Student: The target's only phenylalanine sits on a loop between two helices, within the site this nanobody covers. The target is the cell division protein ZapA, from Pseudomonadota: MQATVKILDEDYAIECADCDHRRLEDLARALDTRLRGFSGDASALRRLVLTSLGLIDEAQATSAALARARCEIERLTDMLVEAQLGAHSQEPPDTPDRGRVSALRVAQGRA

The starting nanobody is: DVQLVESGGGLVQPGGSLRLSCAASESNFALHPMAWYRQGPGEQRELVAVIFSGDITYYADSVKGRFTISRDNAKNMVYLLMSNLRPEDTAVYYCNRLGAGPWGQGTQVTVSS

A model of the two together, with the target as the first chain:
């Protein structure tokens, strides 16, 4: 199926599945909004170049921030597990019928 | 919930200097290229300068060599150092993410003798 999107008042026909039309329209609207954020006499090419540089820069910065956040979550999770194990080790566990530890782990264990 | 507050404007003589500041309250400030724009009386808002990651910058031809954009990601601040100001630099100056977004009140810069 073909969808037509409008960017800076120009039409673009793009082949996509019907279930992807909404997503394509949202992407086109987002791009159009960024390009129209330039006012004055900036050419369409200059707007596109600056917008593309901004998008690539944001993507690289976002990827780096995500990697750092994942590392910090792992570090904090390890610290929490170690603190939990330390507290648990000071009191010998009863036979397996006494475990409430897994409920705490579920609340904190997402990564 | 993005808040952008521009400050540092004022009245200066031609050839003078000003430093504009932009305080951002968004938690993802460092992820976005930031820009300064200006709007003169009866004119459309125009791009003045952009700062990307690190020290990569872009300037409109009309201000190149006179203006310097910088940022401090730890403080969520963007700056515009304006030197050798001219009457045609008179405008309300806005900071924002590159492209579009909500606009603050801006800060007035007036260059006249």
């Amino acid at each position: 199926m073909q969808a037509t999107v409008k960017i800076l008042d120009e039409d673009y026909a793009i082949e996509c599945a019907d279930c992807d039309h909404r997503r394509l329209e949202d992407l086109a609207r987002a791009l159009d909004t960024r390009l129209r954020g330039f006012s004055g006499d900036a050419s369409a090419l200059r707007r596109l170049v600056l917008t593309s540089l901004g998008l690539i820069d944001e993507a690289q910065a976002t990827s780096a921030a995500l990697a750092r956040a994942r590392c910090e979550i792992e570090r904090l999770t390890d610290m929490l597990v170690e603190a939990q194990l330390g507290a648990h080790s000071q009191e010998p566990p009863d036979t397996p019928d006494r475990g409430r530890v897994s409920a705490l782990r579920v609340a904190q264990g997402r990564a | 919930d993005v808040q952008l507050v521009e400050s540092g404007g004022g009245l200066v003589q031609p050839g003078g200097s000003l430093r504009l500041s932009c305080a951002a309250s968004e938690s993802n400030f460092a992820l976005h290229p930031m820009a300064w724009y200006r709007q003169g009386p009866g004119e459309q808002r125009e791009l003045v300068a952009v700062i990307f990651s690190g020290d990569i910058t872009y300037y409109a031809d009309s201000v190149k060599g006179r203006f310097t954009i910088s940022r401090d990601n730890a403080k969520n601040m963007v700056y515009l150092l304006m030197s050798n100001l001219r009457p045609e630099d008179t405008a309300v100056y806005y900071c924002n993410r590159l492209g579009a977004g909500p606009w603050g009140q801006g800060t007035q810069v007036t260059v006249s003798s």

Tutor: Every structure and binding outcome here is computed, with nothing measured. Numbering is sequential along each chain, not by an antibody scheme. The binder's CDR1 and CDR2 face the target helix bearing L50, G54, D57 and E58, while its framework and CDR3 meet that phenylalanine, F38.

Student: Y58, in the binder's CDR2, hydrogen-bonds to target R46 and rests against L50. Does Y58H make a better binder?

Tutor: No, a worse one, by prediction, with no dependable pose. Histidine, shorter and more polar, may suit target L50 less well.

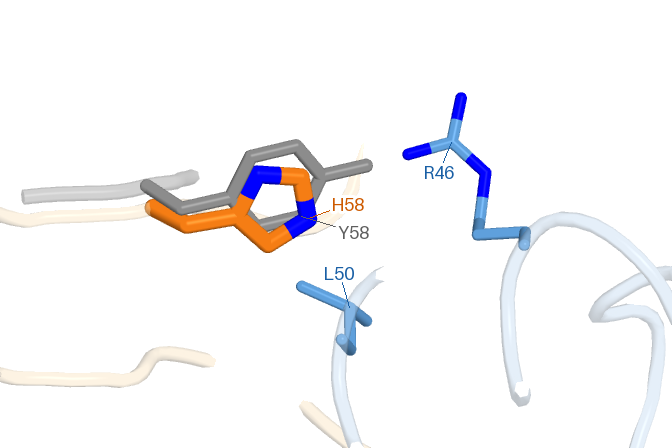
Y58H near target R46 and L50, with the old side chain gray, the new one orange and target residues blue. Here and below, any dashes link polar atoms that lie close in one sampled model; the description keeps to bonds found in a majority of the models.

Student: S53, also in CDR2, hydrogen-bonds to target D57 through backbone and side chain. Does S53P weaken or strengthen the association?

Tutor: It is predicted to weaken it greatly, leaving the placement uncertain. Proline has neither a backbone NH nor a hydroxyl, so both bonds are probably lost.

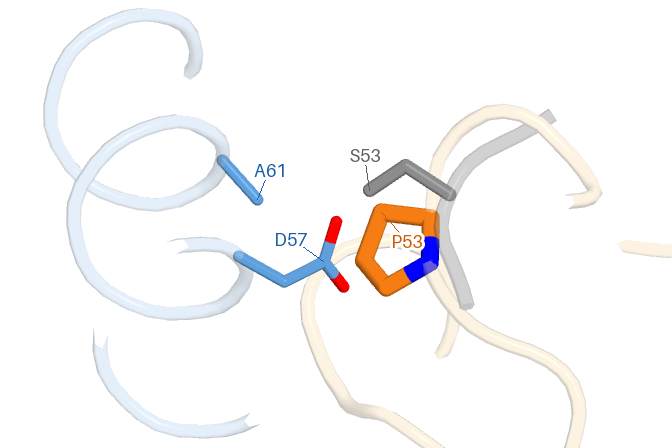
S53P, overlaid on the earlier pose, near target D57 and A61.

Student: In CDR1, A30 has no steady contact and P33 lies against target G54, D57 and E58. Is the binder improved by A30L, P33R and Y58Q, which removes the tyrosine by R46 and L50?

Tutor: It appears not; predicted binding worsens sharply, and no clear pose emerges. Arginine may be too bulky against the helix, but no mutation is isolated.

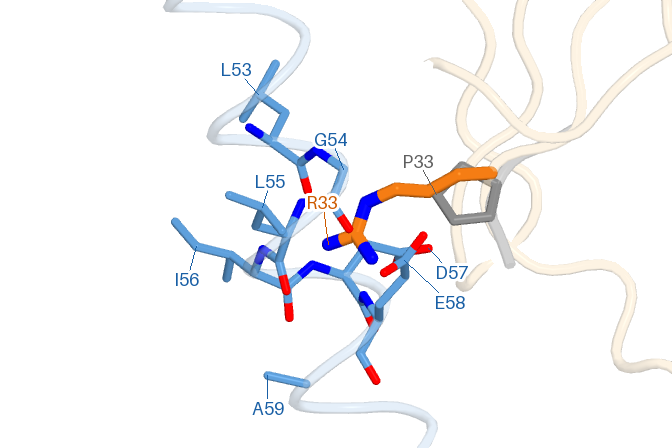
P33R, overlaid on the earlier pose, near target G54, D57 and E58.

Student: CDR2's F52 covers target L53, G54 and D57. Does F52E make a better binder?

Tutor: No, a worse one in the model, which cannot place it reliably. Glycine leaves room on the helix that a flat ring probably fills, whereas glutamate brings negative charge toward target D57.

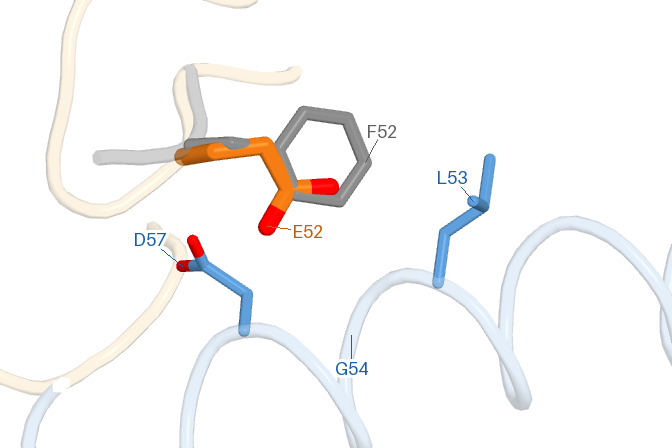
F52E, overlaid on the earlier pose, near target L53, G54 and D57.

Student: Binder P33 meets target G54, D57 and E58, S53 bonds to D57, and CDR3's G99 grazes R34. Do P33V, S53T and G99S weaken or strengthen the association?

Tutor: They are predicted to strengthen it, so this candidate becomes the running best. V33 sits against target G54 and E58 and hydrogen-bonds to E58 through its backbone, which proline cannot do. T53 keeps both bonds and adds packing against target D57 and A61, while S99 meets R34. Binder R45 loses its bond to target S39. The added contacts plausibly outweigh that, though credit cannot be divided.

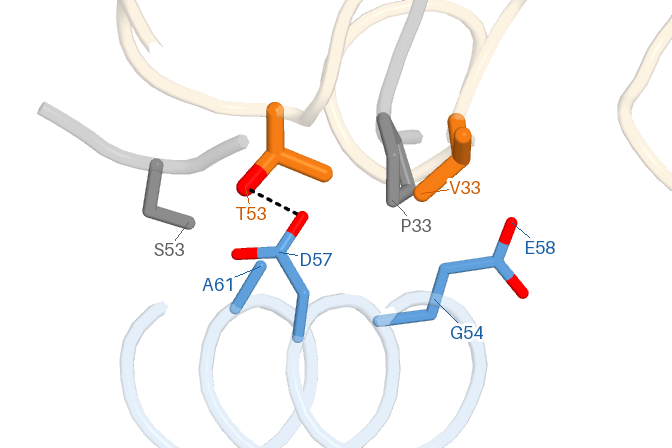
P33V and S53T near target G54, D57, E58 and A61.

Student: T53 now holds target D57 and touches A61, while CDR3's A100 rests on target T33. Is the binder improved by T53V with A100L?

Tutor: It appears not; modelled binding falls steeply, with no settled pose. Valine has threonine's shape without the hydroxyl that serves D57, a likely cost, though the leucine could contribute.

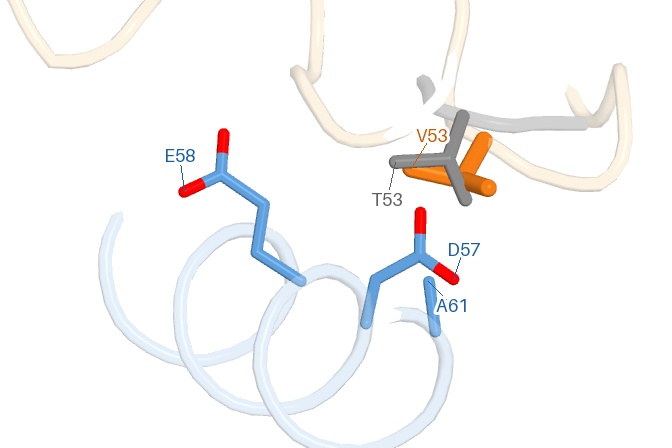
T53V near target D57, E58 and A61.

Student: V33 contacts target G54 and E58. Does V33N make a better binder?

Tutor: No, a worse one is predicted. Yet asparagine keeps those contacts and the backbone bond, and adds a hydrogen bond to target D57. The contacts don't explain the loss; perhaps burying an amide costs more than the bond repays.

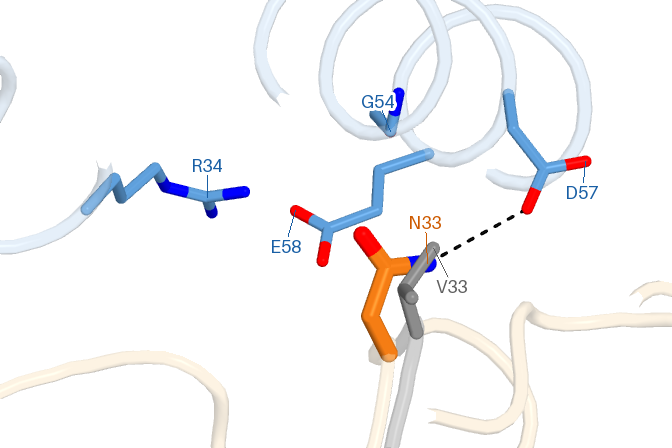
V33N near target G54, D57 and E58.

Student: F52 covers target L53, G54 and D57, and T53 bonds to D57. Does the F52K, T53R variant weaken or strengthen the association?

Tutor: It weakens it severely in the prediction, and the pose is unresolved. Positive charges might seem to suit an aspartate, but these long chains probably sacrifice the close fit of ring and hydroxyl.

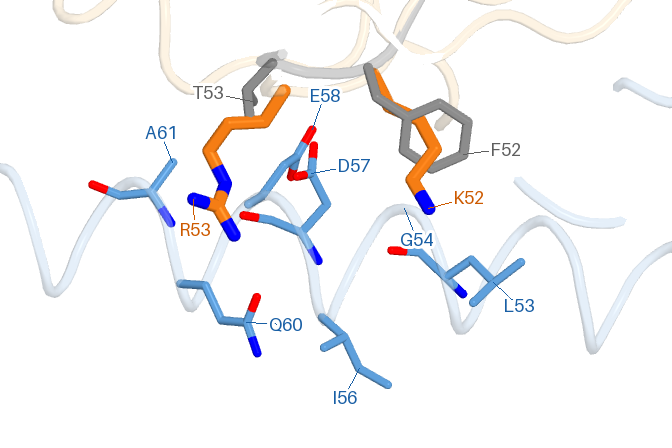
F52K and T53R, overlaid on the earlier pose, near target L53, G54 and D57.

Student: Is the binder improved by F52S, S99A and A100D? The old residues meet the target's helix around G54, its R34 and its T33, respectively.

Tutor: It appears not; computed binding is far worse, without a trustworthy pose. Serine probably leaves the ring's space empty, though the CDR3 mutations may also hurt.

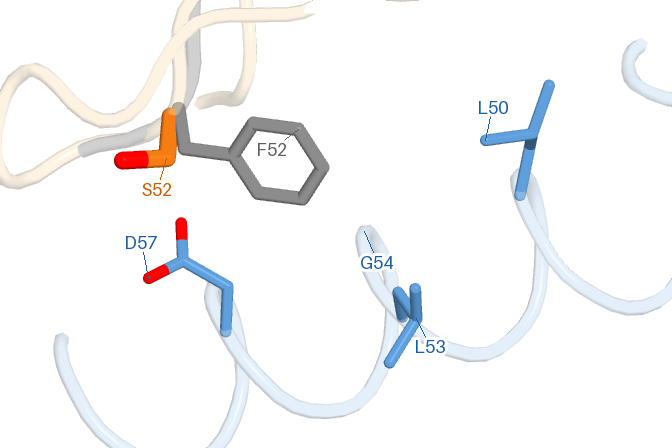
F52S near target L50, L53, G54 and D57.

Student: In the running best, CDR3's L98 only brushes target R34 and L50. Does L98K make a better binder?

Tutor: Yes, by prediction it does, and it is carried forward. K98 hydrogen-bonds to the backbone of target R34 and lies against F38. Lysine likely suits this spot by offering a hydrocarbon stem to the ring and an amine to a carbonyl. Binder Y58 also gains contact with target F38, and T53 with E58, while S99 slips from R34.

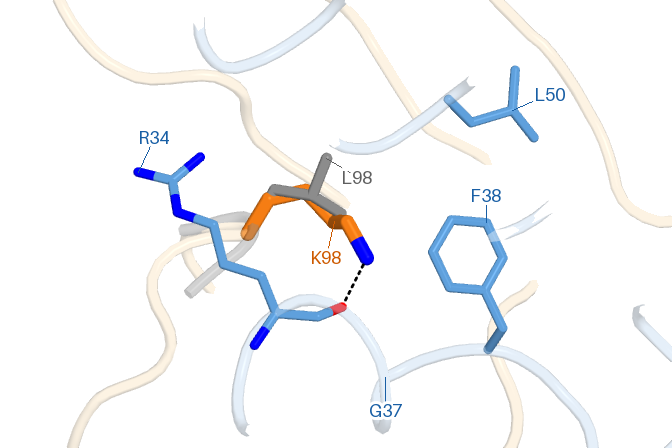
L98K near target R34, G37, F38 and L50.

Student: F52 still covers the helix at target G54, and S99 skims target T33 and R34. Do F52I and S99R weaken or strengthen the association?

Tutor: They are expected to weaken it greatly, and no firm pose is found. Being hydrophobic may not suffice at binder position 52, although the arginine clouds that inference.

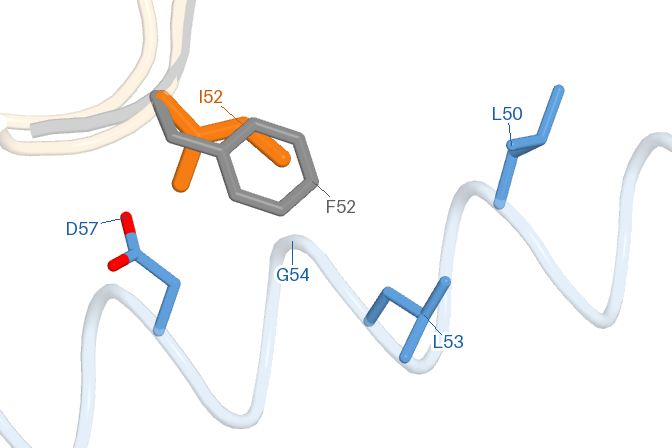
F52I, overlaid on the earlier pose, near target L53, G54 and D57.

Student: CDR1's L31 touches target A61, CDR2's Y59 grazes R46, and A100 meets T33. Is the binder improved by L31N, Y59I and A100V?

Tutor: It appears not; predicted binding is much worse. N31 only skims target E58 and A61, and I59 and V100 make no steady contact. K98 now leans on target R34 without its hydrogen bond, and both K98 and Y58 leave F38. That loosening may explain the drop.

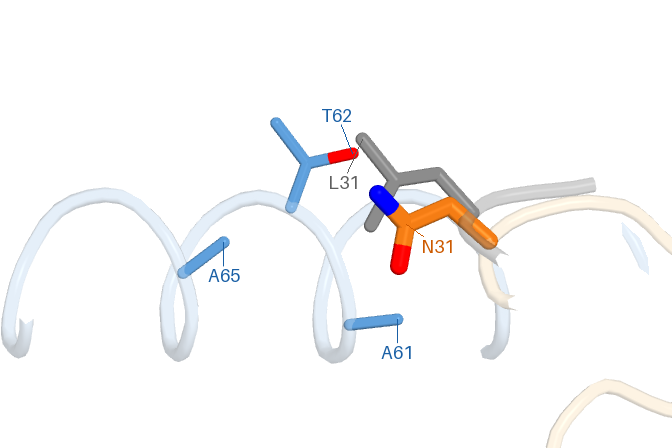
L31N near target A61, T62 and A65.

Student: L31 rests on target A61, and Y58 now on F38 and L50. Do L31T and Y58I make a better binder?

Tutor: No, it's predicted to be about the same, so the running best stands. T31 touches target A61 and T62, and I58 keeps L50 but not F38. Both positions may have some latitude, or a gain may offset a loss.

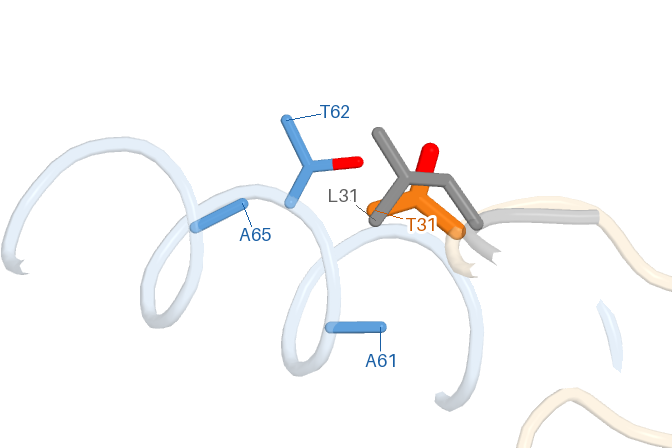
L31T near target A61, T62 and A65.

Student: V33 meets target G54 and E58, K98 holds R34 and F38, and A100 touches T33. Do V33A, K98L and A100G weaken or strengthen the association?

Tutor: They weaken it greatly in the model. A33 hardly reaches target E58, L98 keeps F38 without the bond to R34, G100 has no steady contact, and Y58 leaves F38. The reversal at 98 likely contributes, since lysine alone is favored there.

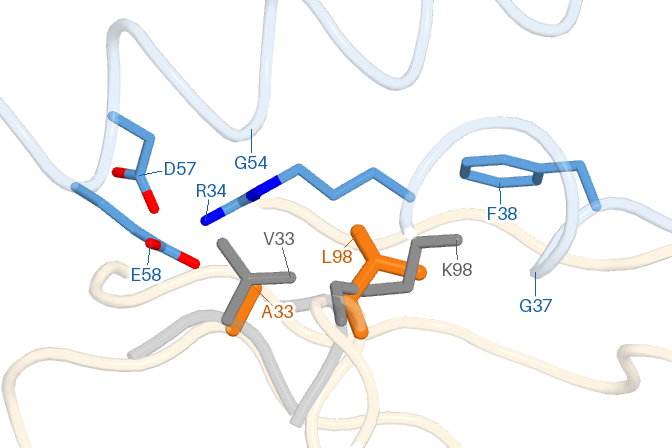
K98L and V33A near target R34, F38, G54 and E58.

Student: Y58 lies on target F38 and L50, and S99 is just within reach of T33 and R34. Is the binder improved by Y58G with S99P?

Tutor: It appears not; expected binding drops sharply, and the placement is doubtful. Glycine removes the side chain covering that hydrophobic patch, and proline may distort CDR3.

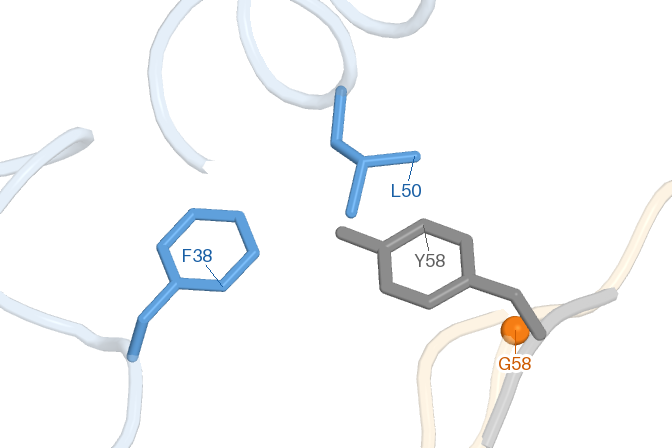
Y58G, overlaid on the earlier pose, near target F38 and L50.

Student: Do L31I, Y58L and A100K make a better binder? The old residues touch target A61, the F38 and L50 pair, and T33, respectively.

Tutor: No, a far worse one is predicted, with no reliable pose. Lysine may crowd target T33 or repel R34, but the other mutations could share the blame.

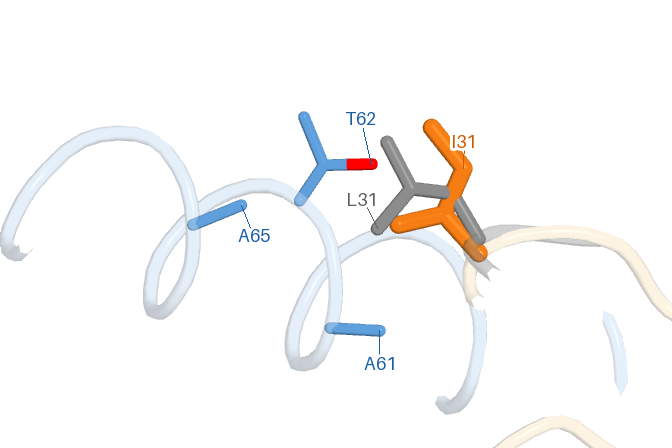
L31I, overlaid on the earlier pose, near target A61, T62 and A65.

Student: CDR2's D55 has no steady contact, and A100 rests on target T33. Do D55G and A100G weaken or strengthen the association?

Tutor: They strengthen it in the prediction, giving a new running best. G55 still has no steady contact, G100 only grazes target T33, and L31 gains A65. The contacts explain little; removing a negative charge facing an acidic helix, or freeing the loops, might help.

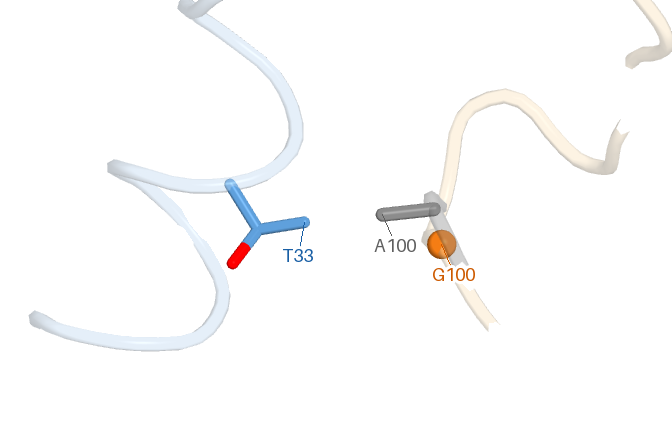
A100G near target T33.

Student: L31 now spans target A61 and A65, S99 skims T33 and R34, and G100 skims T33. Is the binder improved by L31I, S99G and G100S?

Tutor: It appears not; modelled binding worsens greatly. I31 keeps only target A61, and G99 and S100 just brush T33. An unfavorable pairing of binder K64 with target R46 also disappears, so the contacts hardly account for so large a drop.

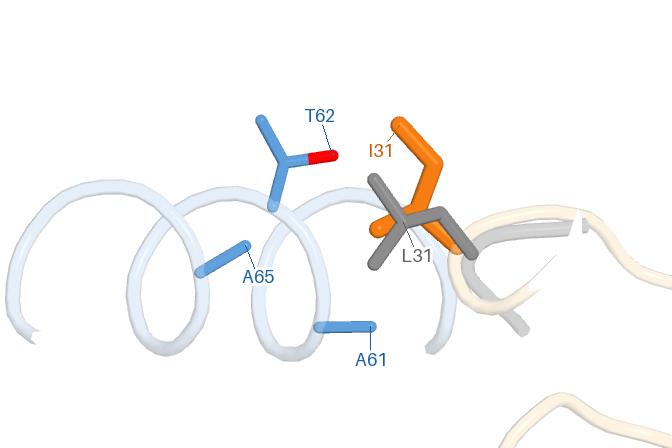
L31I near target A61, T62 and A65.

Student: L31 meets target A61 and A65, V33 meets G54 and E58, and Y58 meets F38 and L50. Do L31R, V33N and Y58F make a better binder?

Tutor: No, a much worse one by prediction, with an uncertain pose. V33N is unfavorable alone, and arginine probably suits the two alanines poorly. Y58F cannot be judged separately.

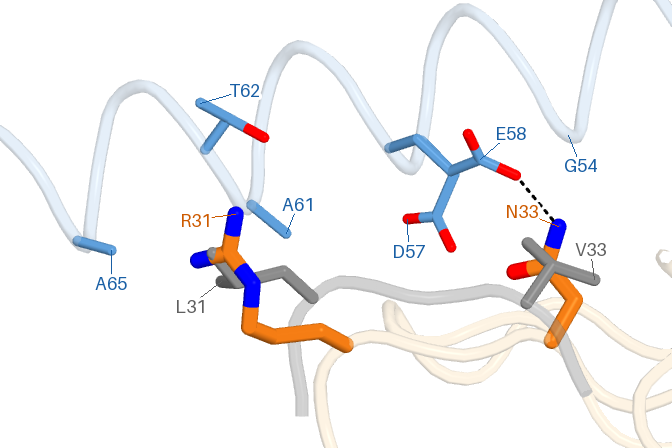
V33N and L31R near target G54, E58, A61 and A65.

Student: Which design is best overall?

Tutor: The one carrying P33V, S53T, D55G, L98K, G99S and A100G, predicted to bind far better than the start, with a confidently modelled interface: DVQLVESGGGLVQPGGSLRLSCAASESNFALHVMAWYRQGPGEQRELVAVIFTGGITYYADSVKGRFTISRDNAKNMVYLLMSNLRPEDTAVYYCNRKSGGPWGQGTQVTVSS

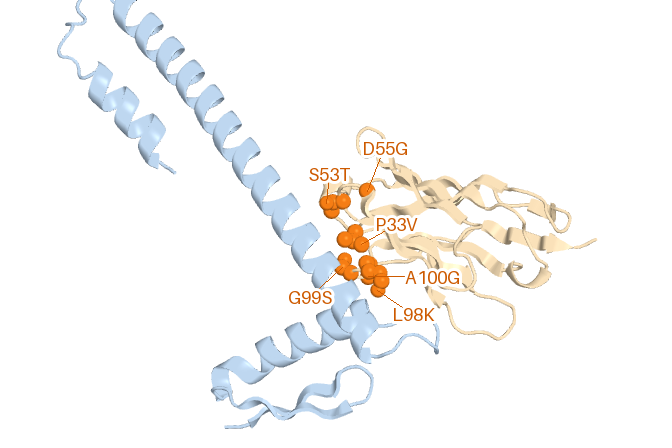
The final complex, with the target pale blue, the binder pale orange and side chains differing from the start as orange spheres.

Student: What does this target want from a binder?

Tutor: Along the helix, the predictions favor phenylalanine at binder 52 over target G54, threonine at 53 bonding to D57, valine at 33 with its backbone bonded to E58, and leucine at 31 against A61 and A65. Around target F38, they favor lysine at 98 reaching the backbone of R34, and a sizeable hydrophobic residue at 58 covering L50. Framework L47, never varied, also lies on F38 and bonds to target G37. Binder 100 seems best kept small.

They disfavor proline at 53, glutamate at 52, asparagine at 33 and histidine at 58. Every candidate that replaces F52 or removes the hydroxyl at 53 is predicted to bind worse, so both are worth keeping.